# Designing a minibinder for a Pontibacter DUF3221 protein

The target is a DUF3221 domain-containing protein from Pontibacter sp. SGAir0037.

Target sequence: MFSACSGENTNNRIPDTQPDIQGPISKLKRTAAKNGKSVATILVETVGGIESNYPKATITVDEKTIIQDQEGTILKPTHLREGLTAEVWFDEPVLESLPVQAHAAAVRITVE

Starting binder sequence: QSLAAQLREFLDLYDGALPPEDAEAIVEAARRFPTAEGVLAYFRRQGWPGAAEEAADDWREYRRDPARFRRYFRPRRR

Here is the predicted structure of the unmutated complex.
């Protein structure tokens, strides 16, 4: 049941690890990928008093990203909005610019 | 609430969820086809971008539980 079913487990699971960054989505831009699916580029800034690997990141979220809310509901990039609190896990080498640039393997948002 | 009213609310809530050119295409289709099913059938026939398919999935989510959908998709006030 554990890693023996690796292909099934990786598609719909948020990692157990600490997110690479967490905080409000302060900016959001949308574009279309070549396949016509929505891509969101979000800016996330760490909230003061919360430990995070990065203070600020520009993050690409696309159809490969696992997205859930706080209840575990599976979401898509169309559900992202400015002002939501997001936890983000990166899956590629981070480009060390200001802010850092990364691709999201997973995002969890909090929805009121 | 009528199907037409539900589609109008959905599109209003969904306004910012797509790239602008895809959103404009959906609005134009809604003007040409006065029913939700007509708009969705149009996109399916045209083979328009995955944005149309995503919109159809999100429309089904709206139909299933509008109150929950409104938590994620709030209309802009300005």
């Amino acid at each position: 049941m554990f890693s023996a079913c690796s292909g099934e487990n990786t598609n719909n699971r948020i990692p157990d690890t600490q997110p690479d960054i967490q905080g409000p989505i302060s900016k959001l831009k949308r574009t279309a990928a070549k396949n016509g699916k929505s891509v969101a580029t979000i800016l996330v800034e760490t909230v003061g008093g919360i430990e995070s690997n990065y203070p600020k990141a520009t993050i690409t979220v696309d159809e490969k990203t696992i997205i859930q809310d706080q209840e575990g509901t599976i979401l898509k990039p169309t559900h992202l909005r400015e002002g939501l609190t997001a936890e983000v896990w990166f899956d590629e080498p981070v480009l060390e610019s200001l802010p850092v640039q990364a691709h999201a393997a997973a995002v969890r948002i909090t929805v009121e | 609430q009528s199907l037409a009213a539900q589609l109008r609310e959905f599109l209003d809530l969904y306004d910012g969820a797509l790239p602008p050119e895809d959103a404009e295409a959906i609005v134009e289709a809604a003007r040409r086809f006065p029913t939700a099913e007509g708009v969705l059938a149009y996109f399916r026939r045209q083979g328009w971008p995955g944005a149309a398919e995503e919109a159809a999935d999100d429309w089904r989510e709206y139909r299933r539980d509008p109150a929950r959908f409104r938590r994620y998709f709030r209309p802009r006030r300005r």

All structures and binding effects described here are inferred by computation, not observed in experiments.

## The edges of the interface and the Thr78–His79 patch

The first mutant combines p.Asp22Ser and p.Asp57Pro in the binder, whose two aspartates only graze target Ala32 and Lys76, respectively. The result is a predicted loss, with no reliable placement on the target. Proline may disrupt helix 4, though its effect cannot be separated from the serine's.

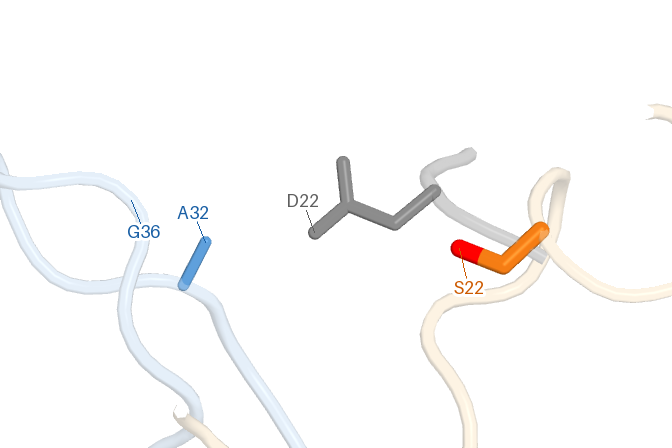
The p.Asp22Ser mutation overlaid on the earlier pose near target Ala32 and Gly36, with the old side chain gray, the new one orange and target residues blue. In every panel, a dashed line is a polar contact in that particular model; the text goes by what most predictions agree on, which may be fewer bonds.

Next come p.Leu13Ala and p.Phe73Tyr. The leucine's backbone hydrogen-bonds to target Arg81, and the phenylalanine rests on target Thr78 and His79. The calculation disfavors the pair and leaves the pose uncertain. Alanine retains the backbone, so lost side-chain bulk or the tyrosine hydroxyl could be responsible.

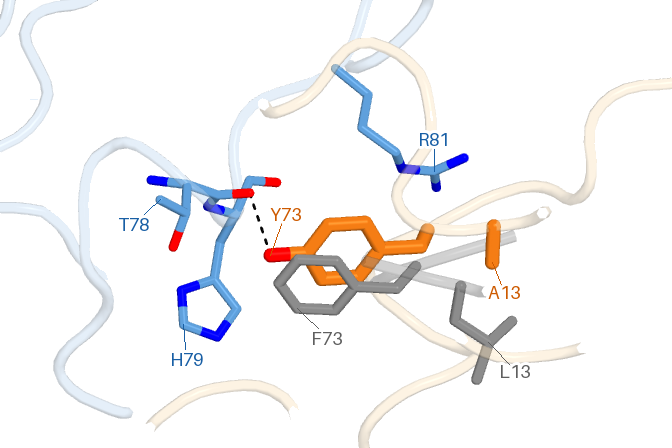
The p.Phe73Tyr and p.Leu13Ala mutations with target Thr78, His79 and Arg81.

With p.Tyr14Glu and p.Leu18Ile, the mutant replaces a ring lying against target Thr78 and a leucine that brushes target Arg30, Ser38 and Thr78. It is inferior by the score and docks ambiguously, perhaps because a carboxylate substitutes poorly for aromatic packing.

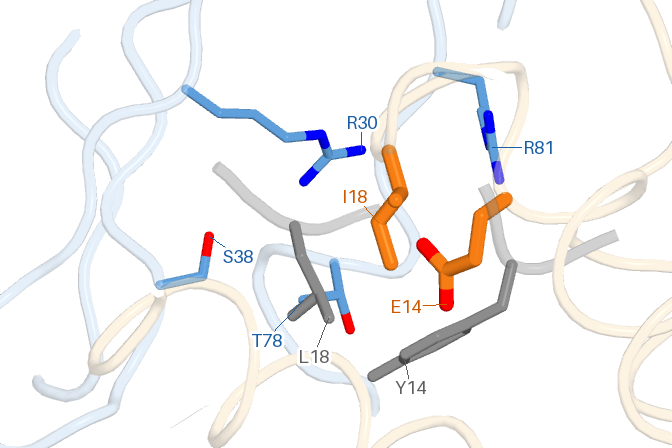
The p.Tyr14Glu and p.Leu18Ile mutations with target Arg30, Ser38, Thr78 and Arg81.

On its own, p.Ala17Gly removes the methyl from a residue that packs against target Thr78 and hydrogen-bonds through its backbone to target Arg30. This is computed to be unfavorable, and no dependable pose emerges. Glycine probably costs both a snug contact and some rigidity in helix 1.

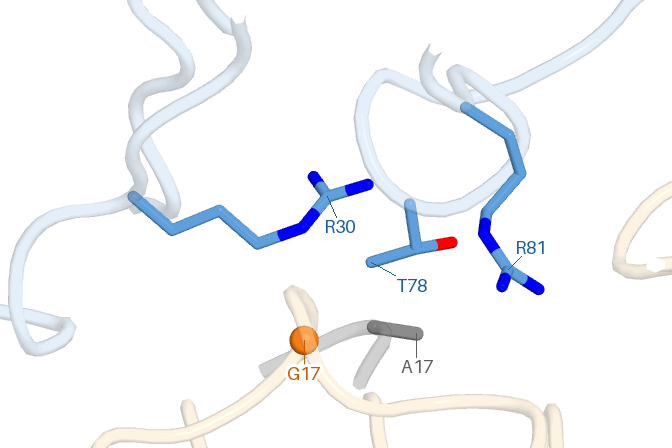
The p.Ala17Gly mutation with target Arg30, Thr78 and Arg81.

The single mutation p.Phe73Gln exchanges the ring on target Thr78 and His79 for an amide. A loss is predicted, with the binding mode unresolved. A flexible, polar side chain presumably cannot supply the same flat packing surface.

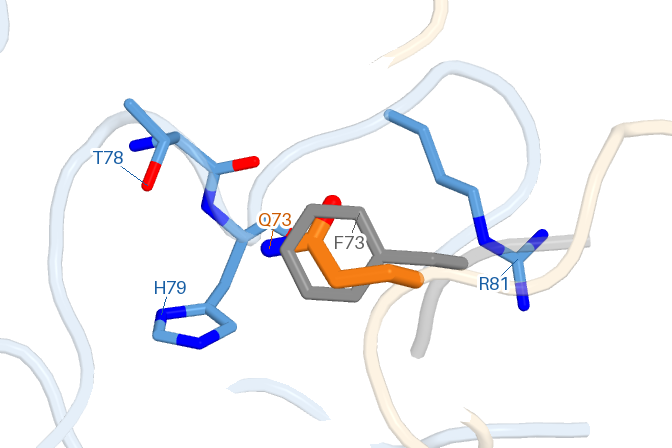
The p.Phe73Gln mutation with target Thr78, His79 and Arg81.

## Helix 4 and the binder's C-terminal region

In helix 4, p.Gly50Ala accompanies p.Asp58Leu. The glycine skims target Asn35, Gly36 and Lys37, while the aspartate forms a salt bridge with target Lys76 and a hydrogen bond to target Thr78. The calculation disfavors this mutant and cannot place it securely. Leucine can make neither polar interaction, and the new methyl may also crowd the target loop.

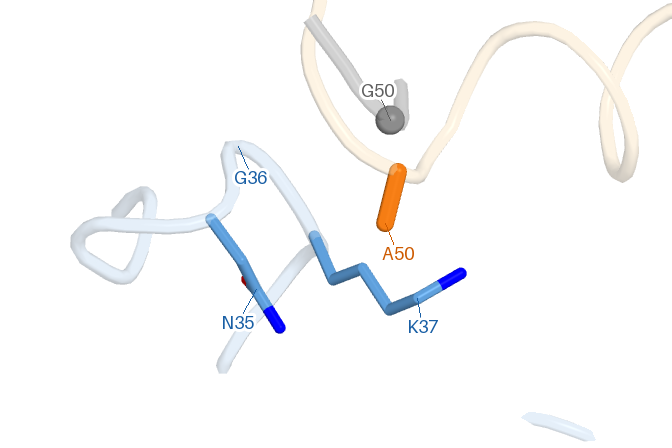
The p.Gly50Ala mutation overlaid on the earlier pose near target Asn35, Gly36 and Lys37.

Another mutant pairs p.Phe43Ile, at a position with no persistent target contact, with p.Asp58His, at the aspartate linking target Lys76 and Thr78. It gives a predicted gain and becomes the working design. Binder His58 gives up the salt bridge but both hydrogen-bonds to and packs against target Thr78, a plausible benefit of a polar ring. Target Arg81 gains a backbone hydrogen bond from binder Tyr72, and its like-charged neighbor switches from binder Arg76 to Arg74. Binder Ile43 stays off the interface but could contribute through the fold.

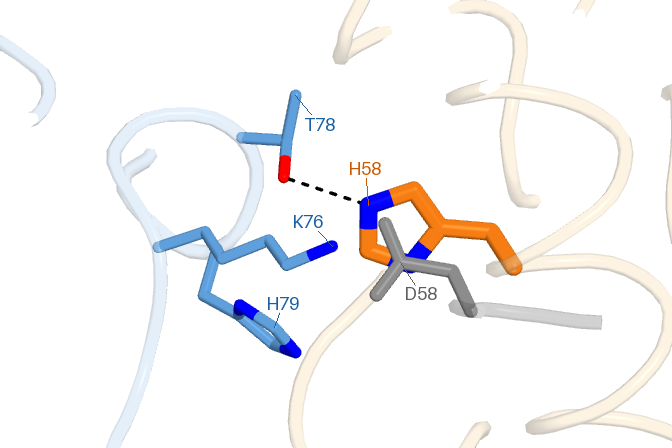
The p.Asp58His mutation with target Lys76, Thr78 and His79.

On this background, p.Phe73Leu puts an aliphatic group where the ring meets target Thr78 and His79. The predicted loss is large, and the pose is no longer trustworthy. Hydrophobicity alone seems insufficient here.

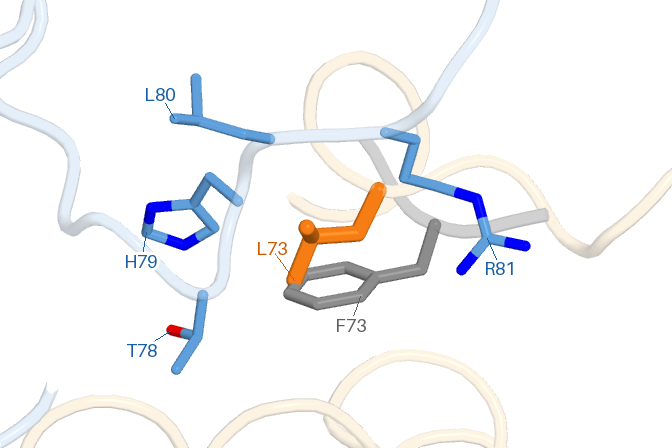
The p.Phe73Leu mutation with target Thr78, His79, Leu80 and Arg81.

The mutations p.Asp57Asn and p.Tyr72Ile alter an aspartate now salt-bridged to target Lys76 and a tyrosine that packs on target Leu75, His79 and Val111. That tyrosine also hydrogen-bonds to target Asp69 and, through its backbone, Arg81. The pair is strongly disfavored by the calculation and finds no convincing fit. Losing either the charge or the phenol ring could explain it.

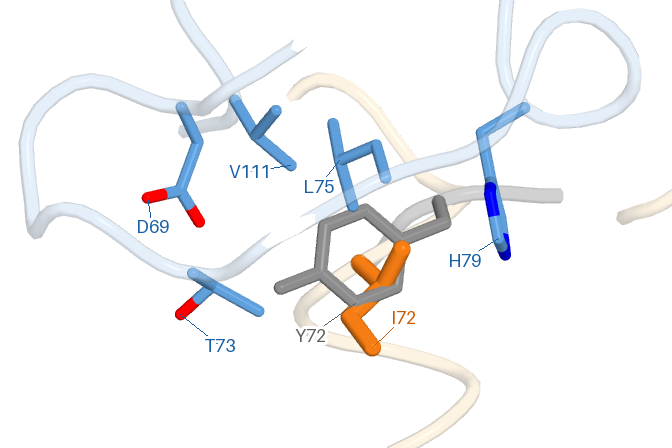
The p.Tyr72Ile mutation with target Asp69, Thr73, Leu75, His79 and Val111.

Then p.Gly50Asp and p.Tyr72Asp replace the glycine grazing target Gly36 and the same tyrosine. This mutant is far inferior by the score, its orientation undetermined. Binder Asp72 would likely forfeit the ring's packing and bring negative charge toward target Asp69, although Asp50 may share the cost.

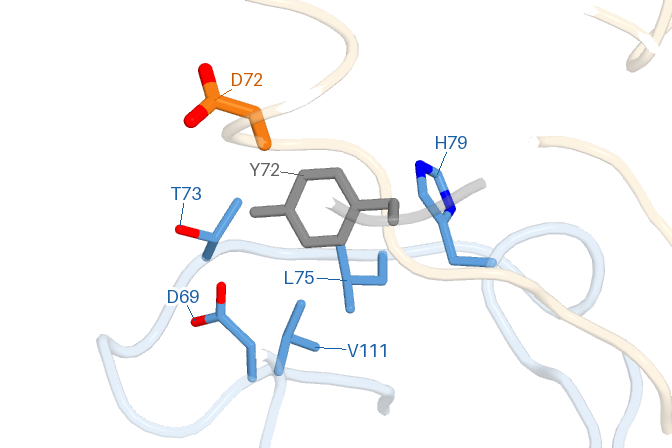
The p.Tyr72Asp mutation overlaid on the earlier pose near target Asp69, Thr73, Leu75, His79 and Val111.

A triple mutant carries p.Gly50Ser, p.Ala51Leu and p.Glu54Leu. The glycine and alanine lightly touch target Gly36, while the glutamate hydrogen-bonds to target Ser38 and packs on target Thr78. Together the mutations are computed to be very unfavorable, without a credible complex. Removing the carboxylate near the target's lysines is one possible cause.

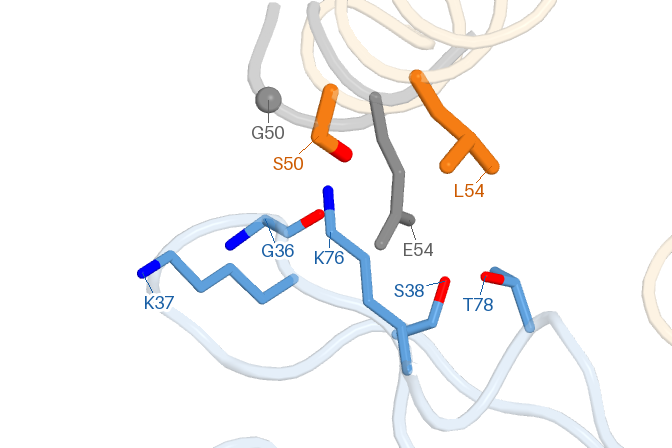
The p.Glu54Leu and p.Gly50Ser mutations overlaid on the earlier pose near target Gly36, Lys37, Ser38, Lys76 and Thr78.

With p.Pro49Glu and p.Glu54Asp, a proline lacking stable target contacts is replaced, and the glutamate on target Ser38 and Thr78 is shortened. The calculation favors the pair, and both are carried forward. Binder Asp54 now forms salt bridges with target Lys37 and Lys76, while binder Glu49 only brushes target Asn35. Binder Glu53 also pairs with target Lys37, and the backbones of binder Gly50 and Ala51 hydrogen-bond to those of target Asn35 and Gly36. The shorter acid may suit the lysines better, but removing proline could also help seat the helix.

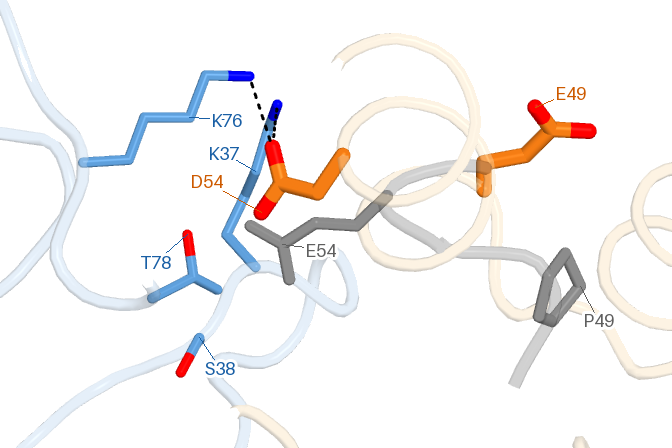
The p.Glu54Asp and p.Pro49Glu mutations with target Lys37, Ser38, Lys76 and Thr78.

## Around target Thr78 and the Arg30–Ser38 segment

The mutation p.Phe73Thr places a small, branched residue at the ring's position on target Thr78 and His79. It brings a large predicted loss and an ill-defined pose. As with glutamine and leucine, the missing aromatic face is the likely problem.

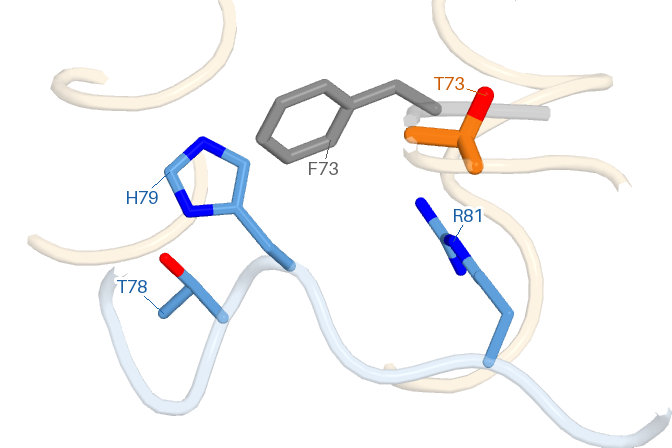
The p.Phe73Thr mutation with target Thr78, His79 and Arg81.

The next mutant combines p.Gly16Glu, p.Ala17Tyr and p.His58Ser. The glycine's backbone hydrogen-bonds to target Arg30, the alanine and histidine pack on target Thr78, and the histidine also hydrogen-bonds to it. The calculation strongly disfavors the combination, and the binder shifts. Its Tyr17 contacts target Arg30, Ser38 and Thr78, but its Glu16 disengages, Ser58 scarcely reaches the target, and Tyr14 and Pro19 lose packing. The bulky tyrosine may push the binder aside just as serine loosens its hold.

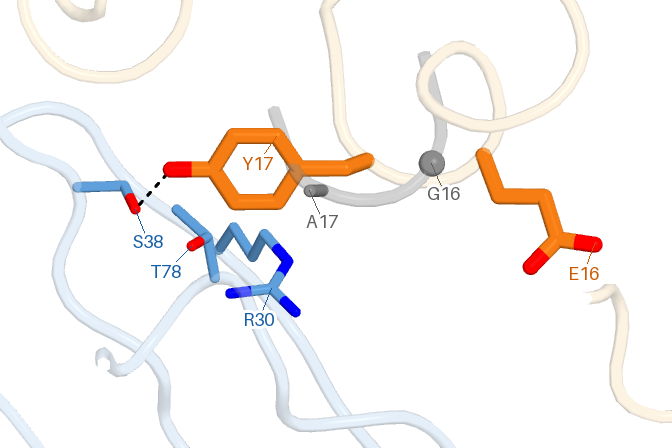
The p.Ala17Tyr and p.Gly16Glu mutations with target Arg30, Ser38 and Thr78.

Alone, p.Ala51Leu enlarges the residue whose backbone hydrogen-bonds to target Gly36. It is superior by the score and joins the working design. Binder Leu51 packs on target Lys34 and makes a backbone hydrogen bond with target Ala33, while binder Glu21 and Asp22 settle against target Ala32. These contacts apparently outweigh those lost at binder Tyr14, Gly16 and Gly50. The same leucine was in the disfavored mutant with p.Gly50Ser and p.Glu54Leu, so its companions or background probably mattered there.

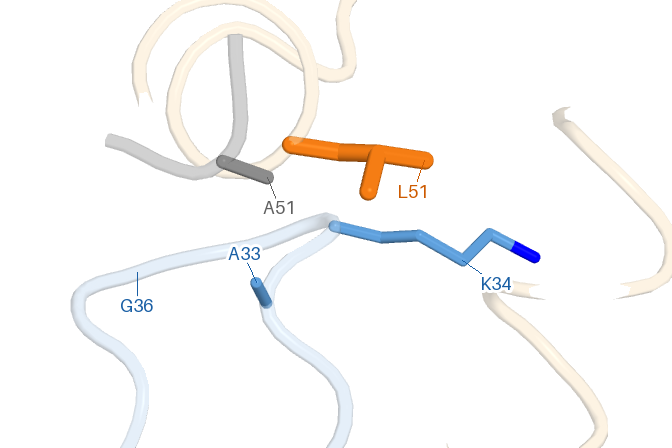
The p.Ala51Leu mutation with target Ala33, Lys34 and Gly36.

Three aspartates change in p.Asp15Arg, p.Asp22Val and p.Asp65Asn. Only binder Asp22 consistently touches the target, packing on its Ala32 and Ala33 and hydrogen-bonding to the backbone of its Ala33 and Lys34. The mutant is computed to be favorable, and all three mutations are kept. Binder Val22 merely grazes target Ala32, and binder Arg15 and Asn65 remain out of contact. Binder Gly50 and Leu51 now make backbone hydrogen bonds with target Asn35, while packing on target Lys34 is lost. The loop may sit better this way, but the contacts do not clearly explain the gain.

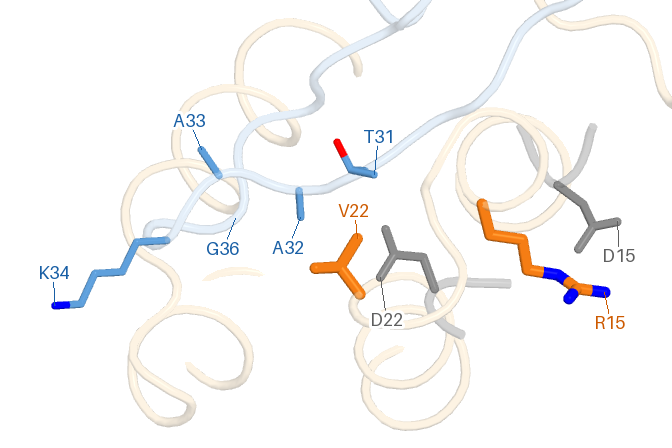
The p.Asp22Val and p.Asp15Arg mutations with target Thr31, Ala32, Ala33, Lys34 and Gly36.

Next are p.Pro19Val, p.Glu21Ile and p.Glu61Tyr. The proline lies against target Arg30, Thr31 and Ala32, binder Glu21 skims target Ala32, and binder Glu61 hydrogen-bonds to target His79. A steep loss is predicted, with no well-supported pose. Losing the proline's rigid fit or the bond to the histidine could account for it.

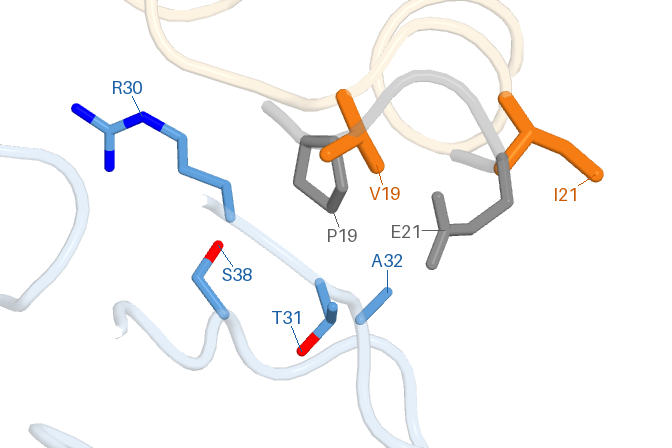
The p.Pro19Val and p.Glu21Ile mutations with target Arg30, Thr31, Ala32 and Ser38.

The mutations p.Gly50His and p.Arg71His replace the glycine backbone-bonded to target Asn35 and an arginine that brushes target Arg81, Val111 and Glu112. By the score, this mutant is much inferior. Binder His50 keeps the bond and packs along target Asn35, Gly36 and Lys37, and binder His71 engages target Val111. However, binder Leu51 loses its backbone bond, and binder Glu53 and Asp54 lose their salt bridges to target Lys37. Bulk at position 50 may displace more useful interactions than it adds.

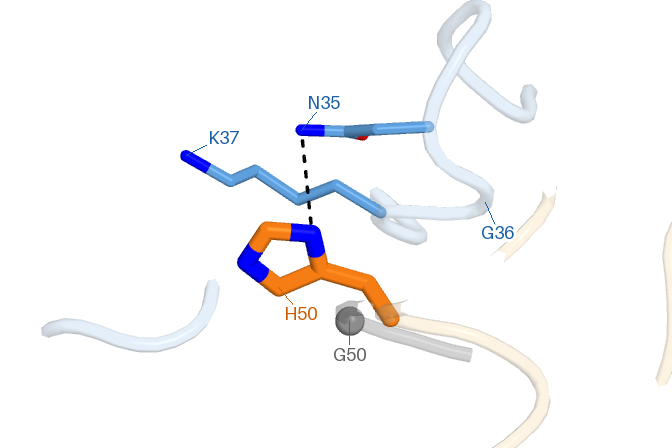
The p.Gly50His mutation with target Asn35, Gly36 and Lys37.

Another mutant unites p.Glu49Asp, p.Leu51Phe and p.Phe73Tyr. The glutamate grazes target Asn35, the leucine bonds to that residue's backbone and packs on target Gly36, and the phenylalanine covers target Thr78 and His79. This is computed to be highly unfavorable, and the docking becomes unreliable. Either the larger ring at 51 or the hydroxyl at 73 could fit poorly.

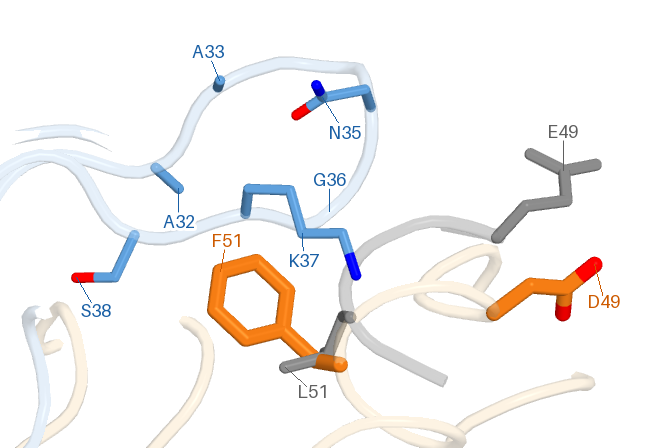
The p.Leu51Phe and p.Glu49Asp mutations with target Ala32, Ala33, Asn35, Gly36, Lys37 and Ser38.

## The whole interface

The best design carries p.Asp15Arg, p.Asp22Val, p.Phe43Ile, p.Pro49Glu, p.Ala51Leu, p.Glu54Asp, p.Asp58His and p.Asp65Asn. It is far superior to the start by the score, and its interface is predicted with confidence.

Final binder sequence: QSLAAQLREFLDLYRGALPPEVAEAIVEAARRFPTAEGVLAYIRRQGWEGLAEDAADHWREYRRNPARFRRYFRPRRR

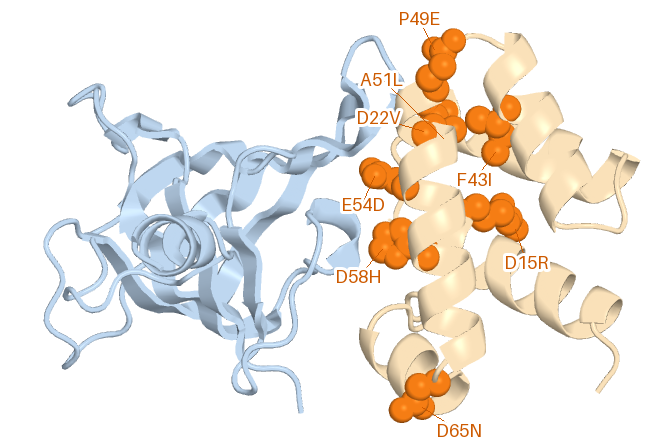
The final complex, with the target pale blue, the binder pale orange and side chains that differ from the start as orange spheres.

The predictions favor aromatic packing around target His79: phenylalanine at binder position 73, which also covers target Thr78, and tyrosine at 72, which reaches target Leu75, Val111 and Asp69. Polar contacts surround these rings, from binder His58 to target Thr78, binder Glu61 to target His79, and binder Arg68 to target Asp69, Glu71 and Thr73.

Target Lys37 and Lys76 are matched by acids at binder positions 53, 54 and 57, with aspartate at 54 in the favored designs. Binder Gly50 and Leu51 hold the target loop at Asn35 through backbone hydrogen bonds, and compact Ala17 and Pro19 fit beside target Arg30.

The predictions most directly argue against nonaromatic residues at binder position 73 and glycine at 17. Adding a side chain at 50, enlarging 17, replacing Tyr72 or removing the acids at 54 and 57 also looks unfavorable, though each was tried only alongside other mutations.